Side-chain replacements in a minibinder against a YugN-like protein

The target was a YugN-like family protein from Bacillales: MKIENTGFENERVELSRLTDIMEDLGFDLAGQWDYERVTFDRKFETKEGTFYLRLQGYAVEGDIGGSHAIINLMTPLLGKHYYPHGVEYGEGETFPSNIVSTSTSLLKQAKERMDSIK

The starting design was a minibinder of 91 residues: GPPEKYRIKIEGQYLDNQEVQEIIHIVKRKRAKGKTDEEIIEVVKDILKEDLGGKLPEEIYREMAEIFLEMDEEKVLEKFKERLGAEVEEL

The predicted pose of the binder on its target:
Amino acid sequence: MKIENTGFENERVELSRLTDIMEDLGFDLAGQWDYERVTFDRKFETKEGTFYLRLQGYAVEGDIGGSHAIINLMTPLLGKHYYPHGVEYGEGETFPSNIVSTSTSLLKQAKERMDSIK
Amino acid sequence: GPPEKYRIKIEGQYLDNQEVQEIIHIVKRKRAKGKTDEEIIEVVKDILKEDLGGKLPEEIYREMAEIFLEMDEEKVLEKFKERLGAEVEEL
């Protein structure tokens, strides 16, 4: 599920600052081995299942494996883990309201911190 | 040109405009760094497998990656329709 209207779409931020913000909010960095894409995932383990809040972006300046990179951010995703097949981020999934509200709160906090470092 | 917001349906899987634009950008950067077409195809295949949940046949991922070598959003969409029977939905 896309989480629209978060202000992340096409927002640009320096990678090290983005990583600090996201890791402080409990996201884990899961990058591509080719150094062009970044993925931040936050896992929710609940009685209703395992869910992931995902923020992705790609380098527009510098390199992710280098000393400096500027990341263009994409619309955040919420997904449900379907054992053993993996996480489904597509449309048509339903999510517990507390997972949606927690995800929205985390994204708002991340956006506010990103805005404060501009 | 293409609509500002859209998604592509291929074999029951979806790829949106942001993902298309991201992959085109990556292809352009890899080519500018002197990577071969085969090196770029392998990178794009890995991205597509992650984005589409690995649910498509290997040959479809390769064909999609080859199409991305066009590096032009309009041409990429045209080839997806022509070669893969993709449906483009405005959002």

The site spanned several strands and loops of the target. Along the binder's first helix, Gln18 lay against the target's Glu9, Met74 and Thr75, while Glu22 and His25 met the target's Tyr58. Farther along, the binder's Arg29, Lys30 and Lys33 faced an acidic patch formed by the target's Asp34, Glu36 and Asp63. The second helix brought Ile47, Glu50 and Asp51 up to the target's Arg37.

All structures here were modeled, and the effects on binding were estimated from them without experimental testing. Each candidate was made from, and compared with, the best design so far, called the reference.

Candidate 1. E50W and D51Q, made together in the second helix, were predicted to weaken binding. Both original carboxylates had formed salt bridges with the target's Arg37, and Glu50 had another with its Arg54. The new tryptophan rested against Arg54, while the glutamine only grazed Arg37. Losing these charge pairs probably cost more than the packing returned, though the two replacements could not be judged separately. The starting design remained the reference.

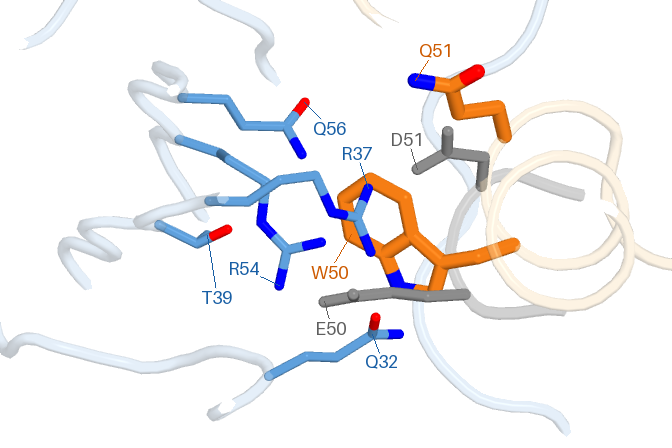
E50W and D51Q are shown with the old side chains in gray, the new in orange and target residues, including Arg37 and Arg54, in blue. In every panel, a dashed line is a polar contact in that particular model; a bond that most other predictions lack is treated as absent in the text.

Candidate 2. Q18E, in the first helix, was predicted to strengthen binding. Glutamate preserved glutamine's hydrogen bonds to the target's Thr75 and its packing against Glu9 and Met74. It also packed against Thr75 and added a salt bridge to the target's Lys2. A charged side chain of nearly the same shape apparently gained enough to offset sitting near the negative Glu9. This candidate became the reference.

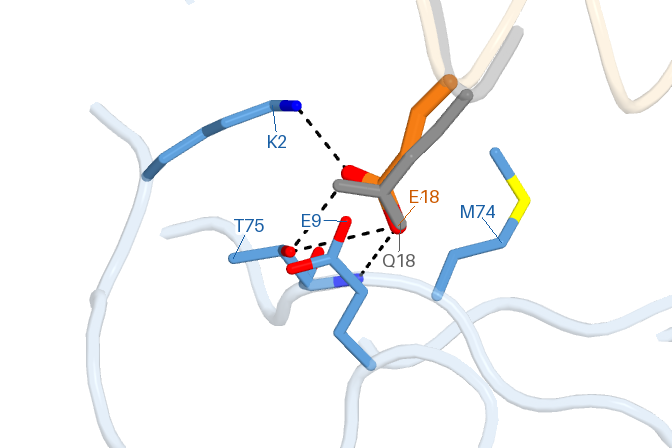
Q18E is shown with the target's Lys2, Glu9, Met74 and Thr75.

Candidate 3. Pairing E18D with V43I brought a large predicted loss. The shorter aspartate retained the salt bridge to the target's Lys2 and the hydrogen bonds to Thr75, but no longer packed against that threonine. In the binder's second helix, Val43 had touched the target's Trp33, whereas isoleucine found no lasting partner. Either change in packing could have contributed, and neither replacement was kept.

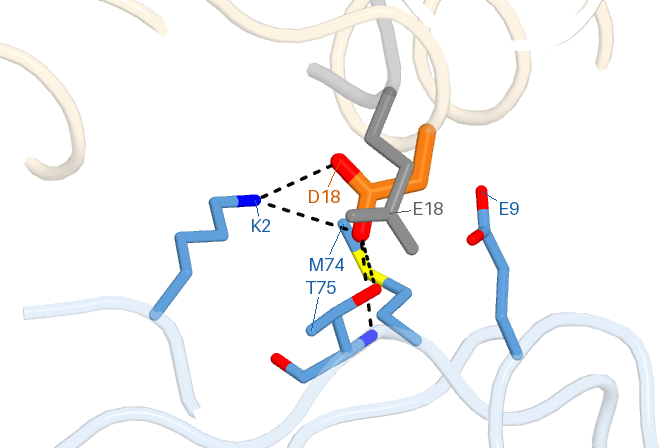
E18D is shown beside the target's Lys2, Glu9, Met74 and Thr75.

Candidate 4. With R29E, in the first helix, predicted binding was weaker. Arginine had formed salt bridges with the target's Glu36 and Asp63, leaned on Ala59 and donated a hydrogen bond to the Gly62 backbone. Glutamate gave up all of these and placed a negative charge near Asp63, a seemingly poor match for this acidic patch. The reference kept Arg29.

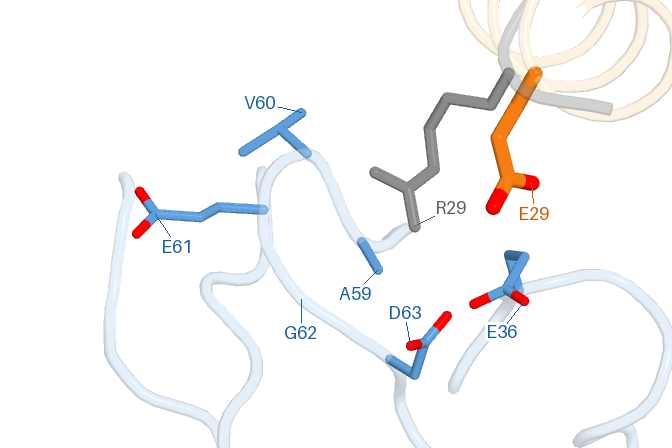
R29E is shown with the target's Glu36 and the stretch from Ala59 to Asp63.

Candidate 5. I26V, also in the first helix, produced a predicted loss. Both isoleucine and valine lay against the target's Glu36, so the contacts offered no clear explanation. Valine is one carbon smaller and may have filled the space less completely. Ile26 stayed in the binder.

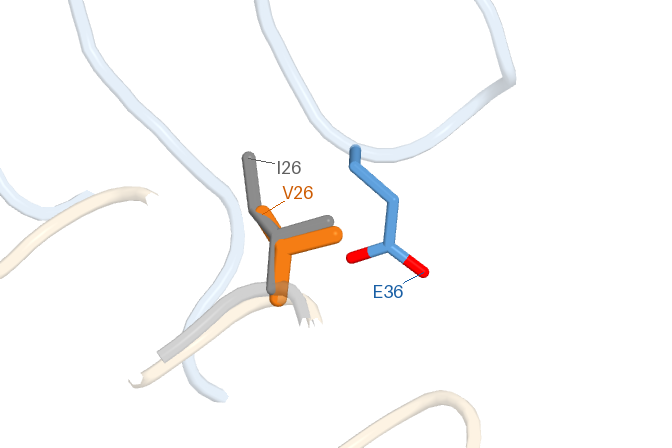
I26V is shown next to the target's Glu36.

Candidate 6. D46T, in the second helix, left predicted binding essentially unchanged. Threonine sat against the target's Trp33 just as aspartate had, suggesting that this contact did not depend on a negative charge. The replacement was not carried forward.

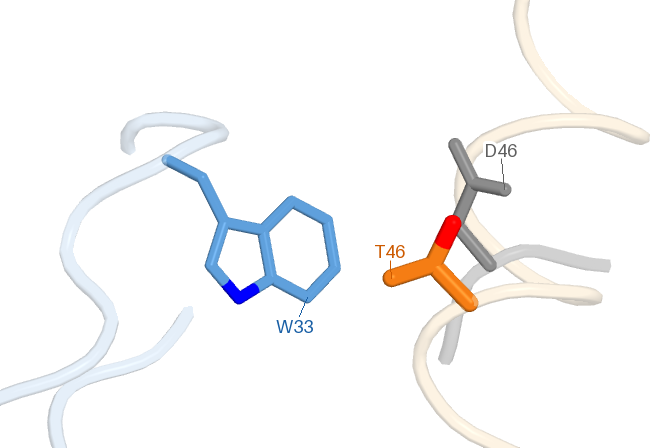
D46T is shown next to the target's Trp33.

Candidate 7. E18D on its own was predicted to weaken binding. Aspartate still paired with the target's Lys2 and hydrogen-bonded to Thr75, but lost the packing against Glu9, Met74 and Thr75. Elsewhere, the binder's Asp16 settled against Lys2, and its Asp46 left the target's Trp33. Glutamate's extra methylene group seemed to provide a closer fit. The larger loss in candidate 3, from the same reference, suggested that V43I had added a cost there. Glu18 was retained.

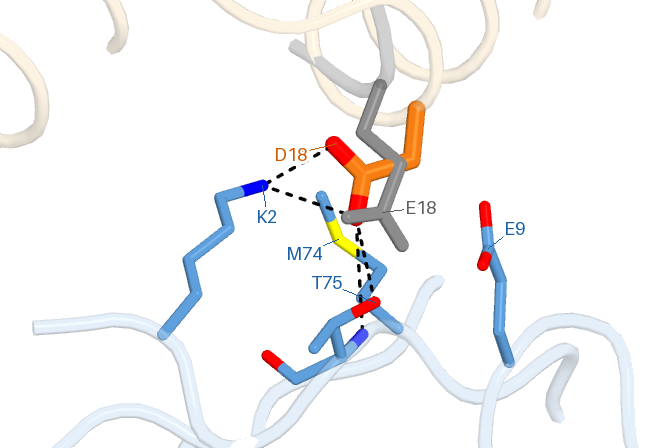
E18D is shown among the target's Lys2, Glu9, Met74 and Thr75.

Candidate 8. H25T and D46N together gave a predicted gain. In the first helix, threonine kept histidine's contact with the target's Tyr58 but gave up its packing against Val60 and hydrogen bond to the Ala59 backbone. The binder's Arg29 picked up both of those interactions, and its Ile47 gained contact with the target's Arg37. At position 46, packing against the target's Trp33 gave way to a hydrogen bond with Tyr35. The smaller threonine may have made room for Arg29, but neither replacement was tested alone. Both entered the new reference.

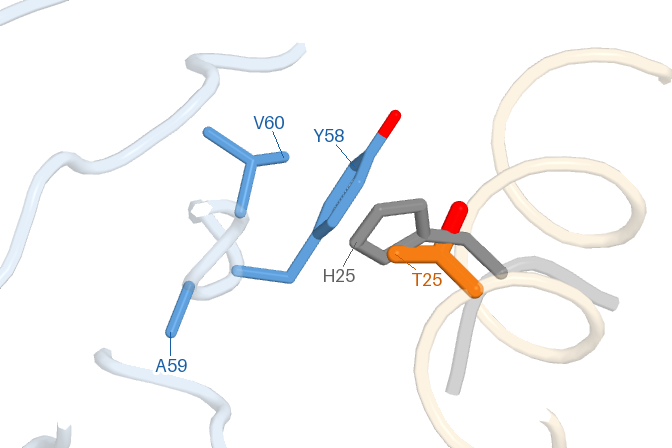
H25T is shown with the target's Tyr58, Ala59 and Val60.

Candidate 9. After E22D, in the first helix, predicted binding was much weaker. Glutamate had lain across the target's Arg37, Tyr58 and Met74, forming a salt bridge with the arginine. Aspartate reached only Tyr58, through packing and a hydrogen bond. The binder's Glu18 also lost contact with Met74, and its Arg29 and Lys33 lost their salt bridges to the target's Glu36. Since the charge was unchanged, shorter reach was the likely cause. The reference stood.

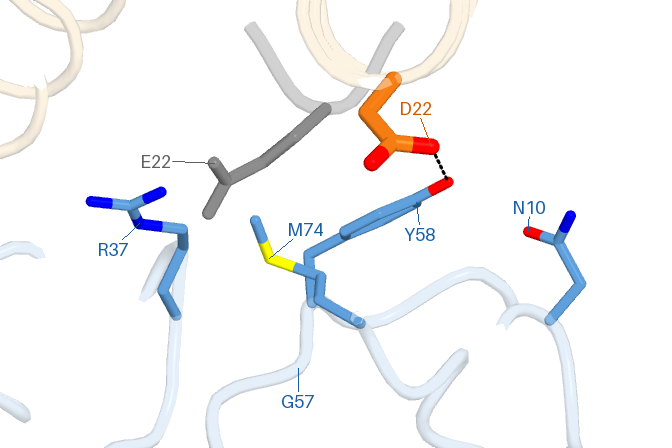
E22D is shown with target residues including Arg37, Tyr58 and Met74.

Candidate 10. R29Q was predicted to weaken binding greatly. In this reference, arginine paired with the target's Glu36 and Asp63 and hydrogen-bonded to the backbone at Ala59, Val60 and Gly62. Glutamine retained only the bond to Ala59, and the binder's Lys33 also lost its bridge to Glu36. A neutral amide apparently could not stand in for a longer, positive side chain with several hydrogen-bond donors. The replacement was discarded.

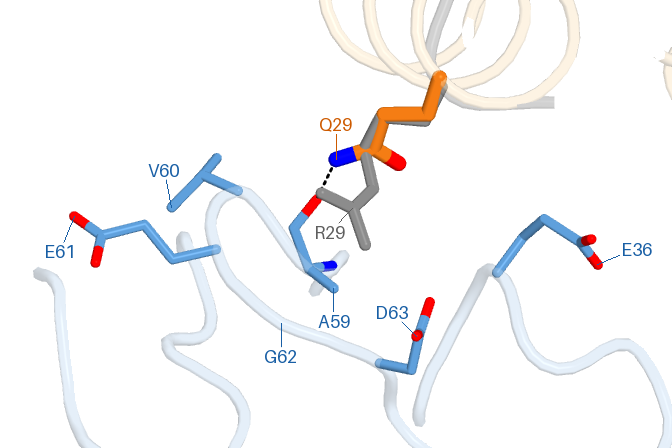
R29Q is shown with target residues including Glu36, Ala59, Gly62 and Asp63.

Candidate 11. R29V led to a predicted loss. Valine touched only the target's Val60 and could supply none of arginine's polar interactions. The binder's Lys33 gained a hydrogen bond to the target's Gly62 backbone but lost its bridge to Glu36, and the binder's Lys55 parted from the target's Glu88. The missing arginine network again seemed responsible, although the contacts did not settle why valine cost less than glutamine. Arg29 remained in place.

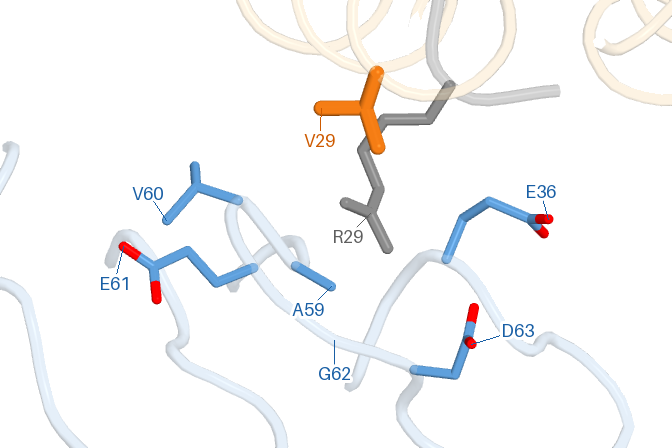
R29V is shown with target residues including Glu36, Val60, Gly62 and Asp63.

Candidate 12. For E18R, the predicted loss was large. Arginine formed salt bridges with the target's Glu4 and Glu9, but brought a positive charge close to Lys2, which now paired with the binder's Glu19. It also lost the packing against the target's Met74 and Thr75 and the bond to the Thr75 backbone. The new charge pairs apparently could not make up for glutamate's fit, and the reference kept Glu18.

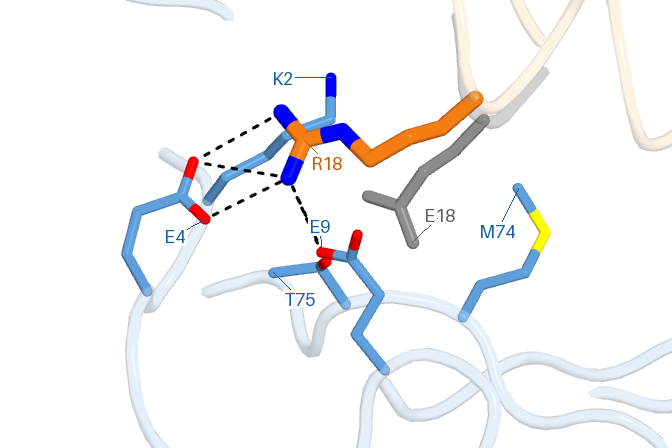
E18R is shown with the target's Lys2, Glu4, Glu9, Met74 and Thr75.

Candidate 13. With E22M, predicted binding was stronger. Methionine covered the same target residues as glutamate, namely Arg37, Tyr58 and Met74, without the salt bridge to Arg37. Taken with E22D, this suggested that reach and packing mattered more here than charge. A flexible, nonpolar side chain suits aromatic and methionine neighbors, and it may have avoided the cost of stripping water from a carboxylate. This candidate became the reference.

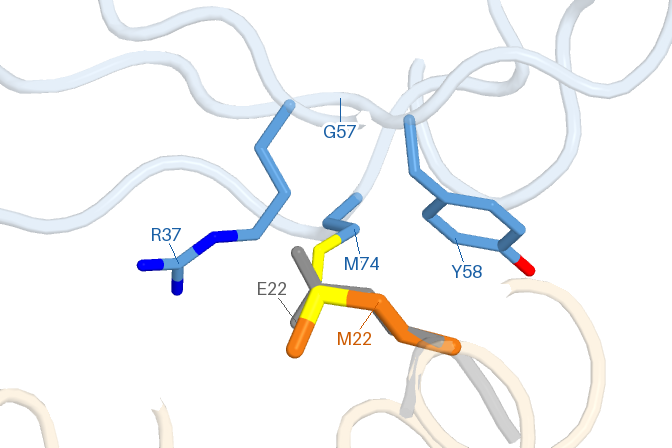
E22M is shown with the target's Arg37, Gly57, Tyr58 and Met74.

Candidate 14. E18D, now in a binder carrying Met22, was predicted to weaken binding. Aspartate touched the target's Met74 and stayed near the negative Glu9, but lost the salt bridge to Lys2 and the hydrogen bonds to Thr75. Among other shifts, the binder's Lys5 lost its bridge to the target's Glu4. The details differed from the earlier aspartate models, but the side chain again appeared too short. It was not adopted.

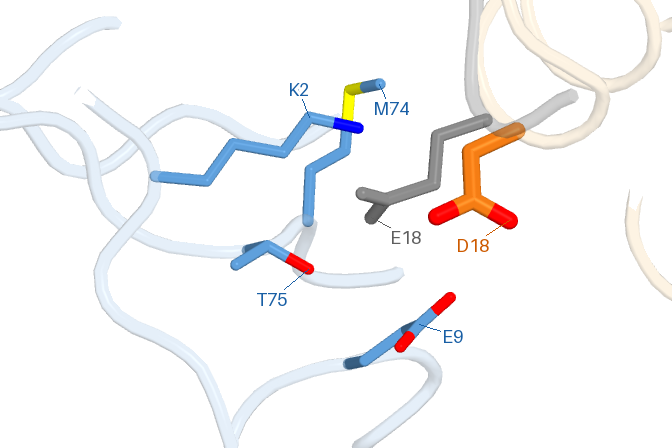
E18D is shown alongside the target's Lys2, Glu9, Met74 and Thr75.

Candidate 15. G53K, in a binder loop, made no appreciable difference to predicted binding. Glycine had no consistent contact with the target, whereas lysine hydrogen-bonded to the backbone of the target's Val87. Such a bond may gain little when it competes with water and restrains a flexible residue. The reference was unchanged.

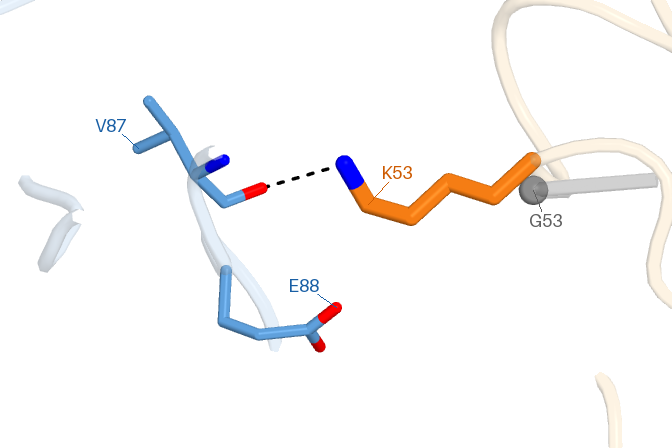
G53K is shown with the target's Val87 and Glu88.

Candidate 16. I47W, in the second helix, resulted in weaker predicted binding. Tryptophan met the same target residues as isoleucine, Trp33 and Arg37. However, the binder's Lys30 lost its hydrogen bond to the target's Asp34 backbone and its packing against Glu36, while the binder's Asn46 lost a contact with Trp33. The bulky ring may have displaced its neighbors without finding new partners. Ile47 was kept.

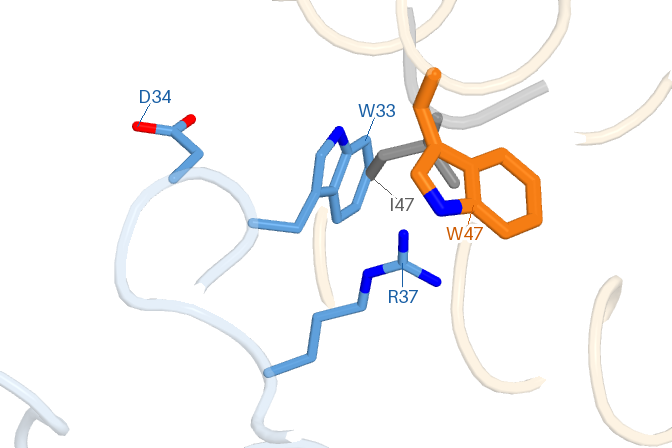
I47W is shown with the target's Trp33, Asp34 and Arg37.

The best design overall was candidate 13, which carried Q18E, E22M, H25T and D46N. Its predicted binding was much stronger than that of the starting design, and its interface was modeled with confidence.

Its sequence was: GPPEKYRIKIEGQYLDNEEVQMIITIVKRKRAKGKTDEEIIEVVKNILKEDLGGKLPEEIYREMAEIFLEMDEEKVLEKFKERLGAEVEEL

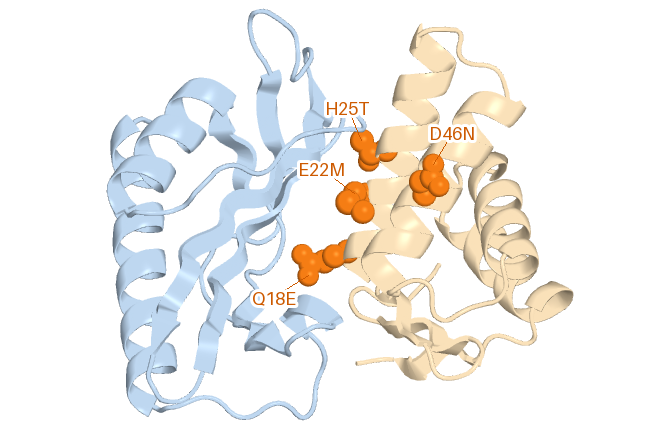
The whole final complex is shown with the target in pale blue, the binder in pale orange and the side chains that differ from the start as orange spheres.

The predictions favored a binder anchored by three positions on its first helix. Position 18 did best with glutamate, which paired with the target's Lys2 while fitting against Met74 and Thr75. Position 22 did best with methionine, long and nonpolar, lying across the target's Arg37, Tyr58 and Met74. Position 29 did best with arginine, which engaged the target's Glu36, Asp63 and nearby backbone together. Around these anchors, the models favored isoleucine at 26 and 47, Thr25 and Asn46 as a pair, and the acidic pair at 50 and 51 facing the target's Arg37.

The predictions argued against shortening the side chains at binder positions 18, 22 or 26, reversing the charge at 18, giving up arginine at 29, or putting tryptophan at 47. Threonine at 46 and lysine at 53 offered no predicted benefit. Overall, the models favored matching the target's charges where the side chain also had the length and shape to pack against it.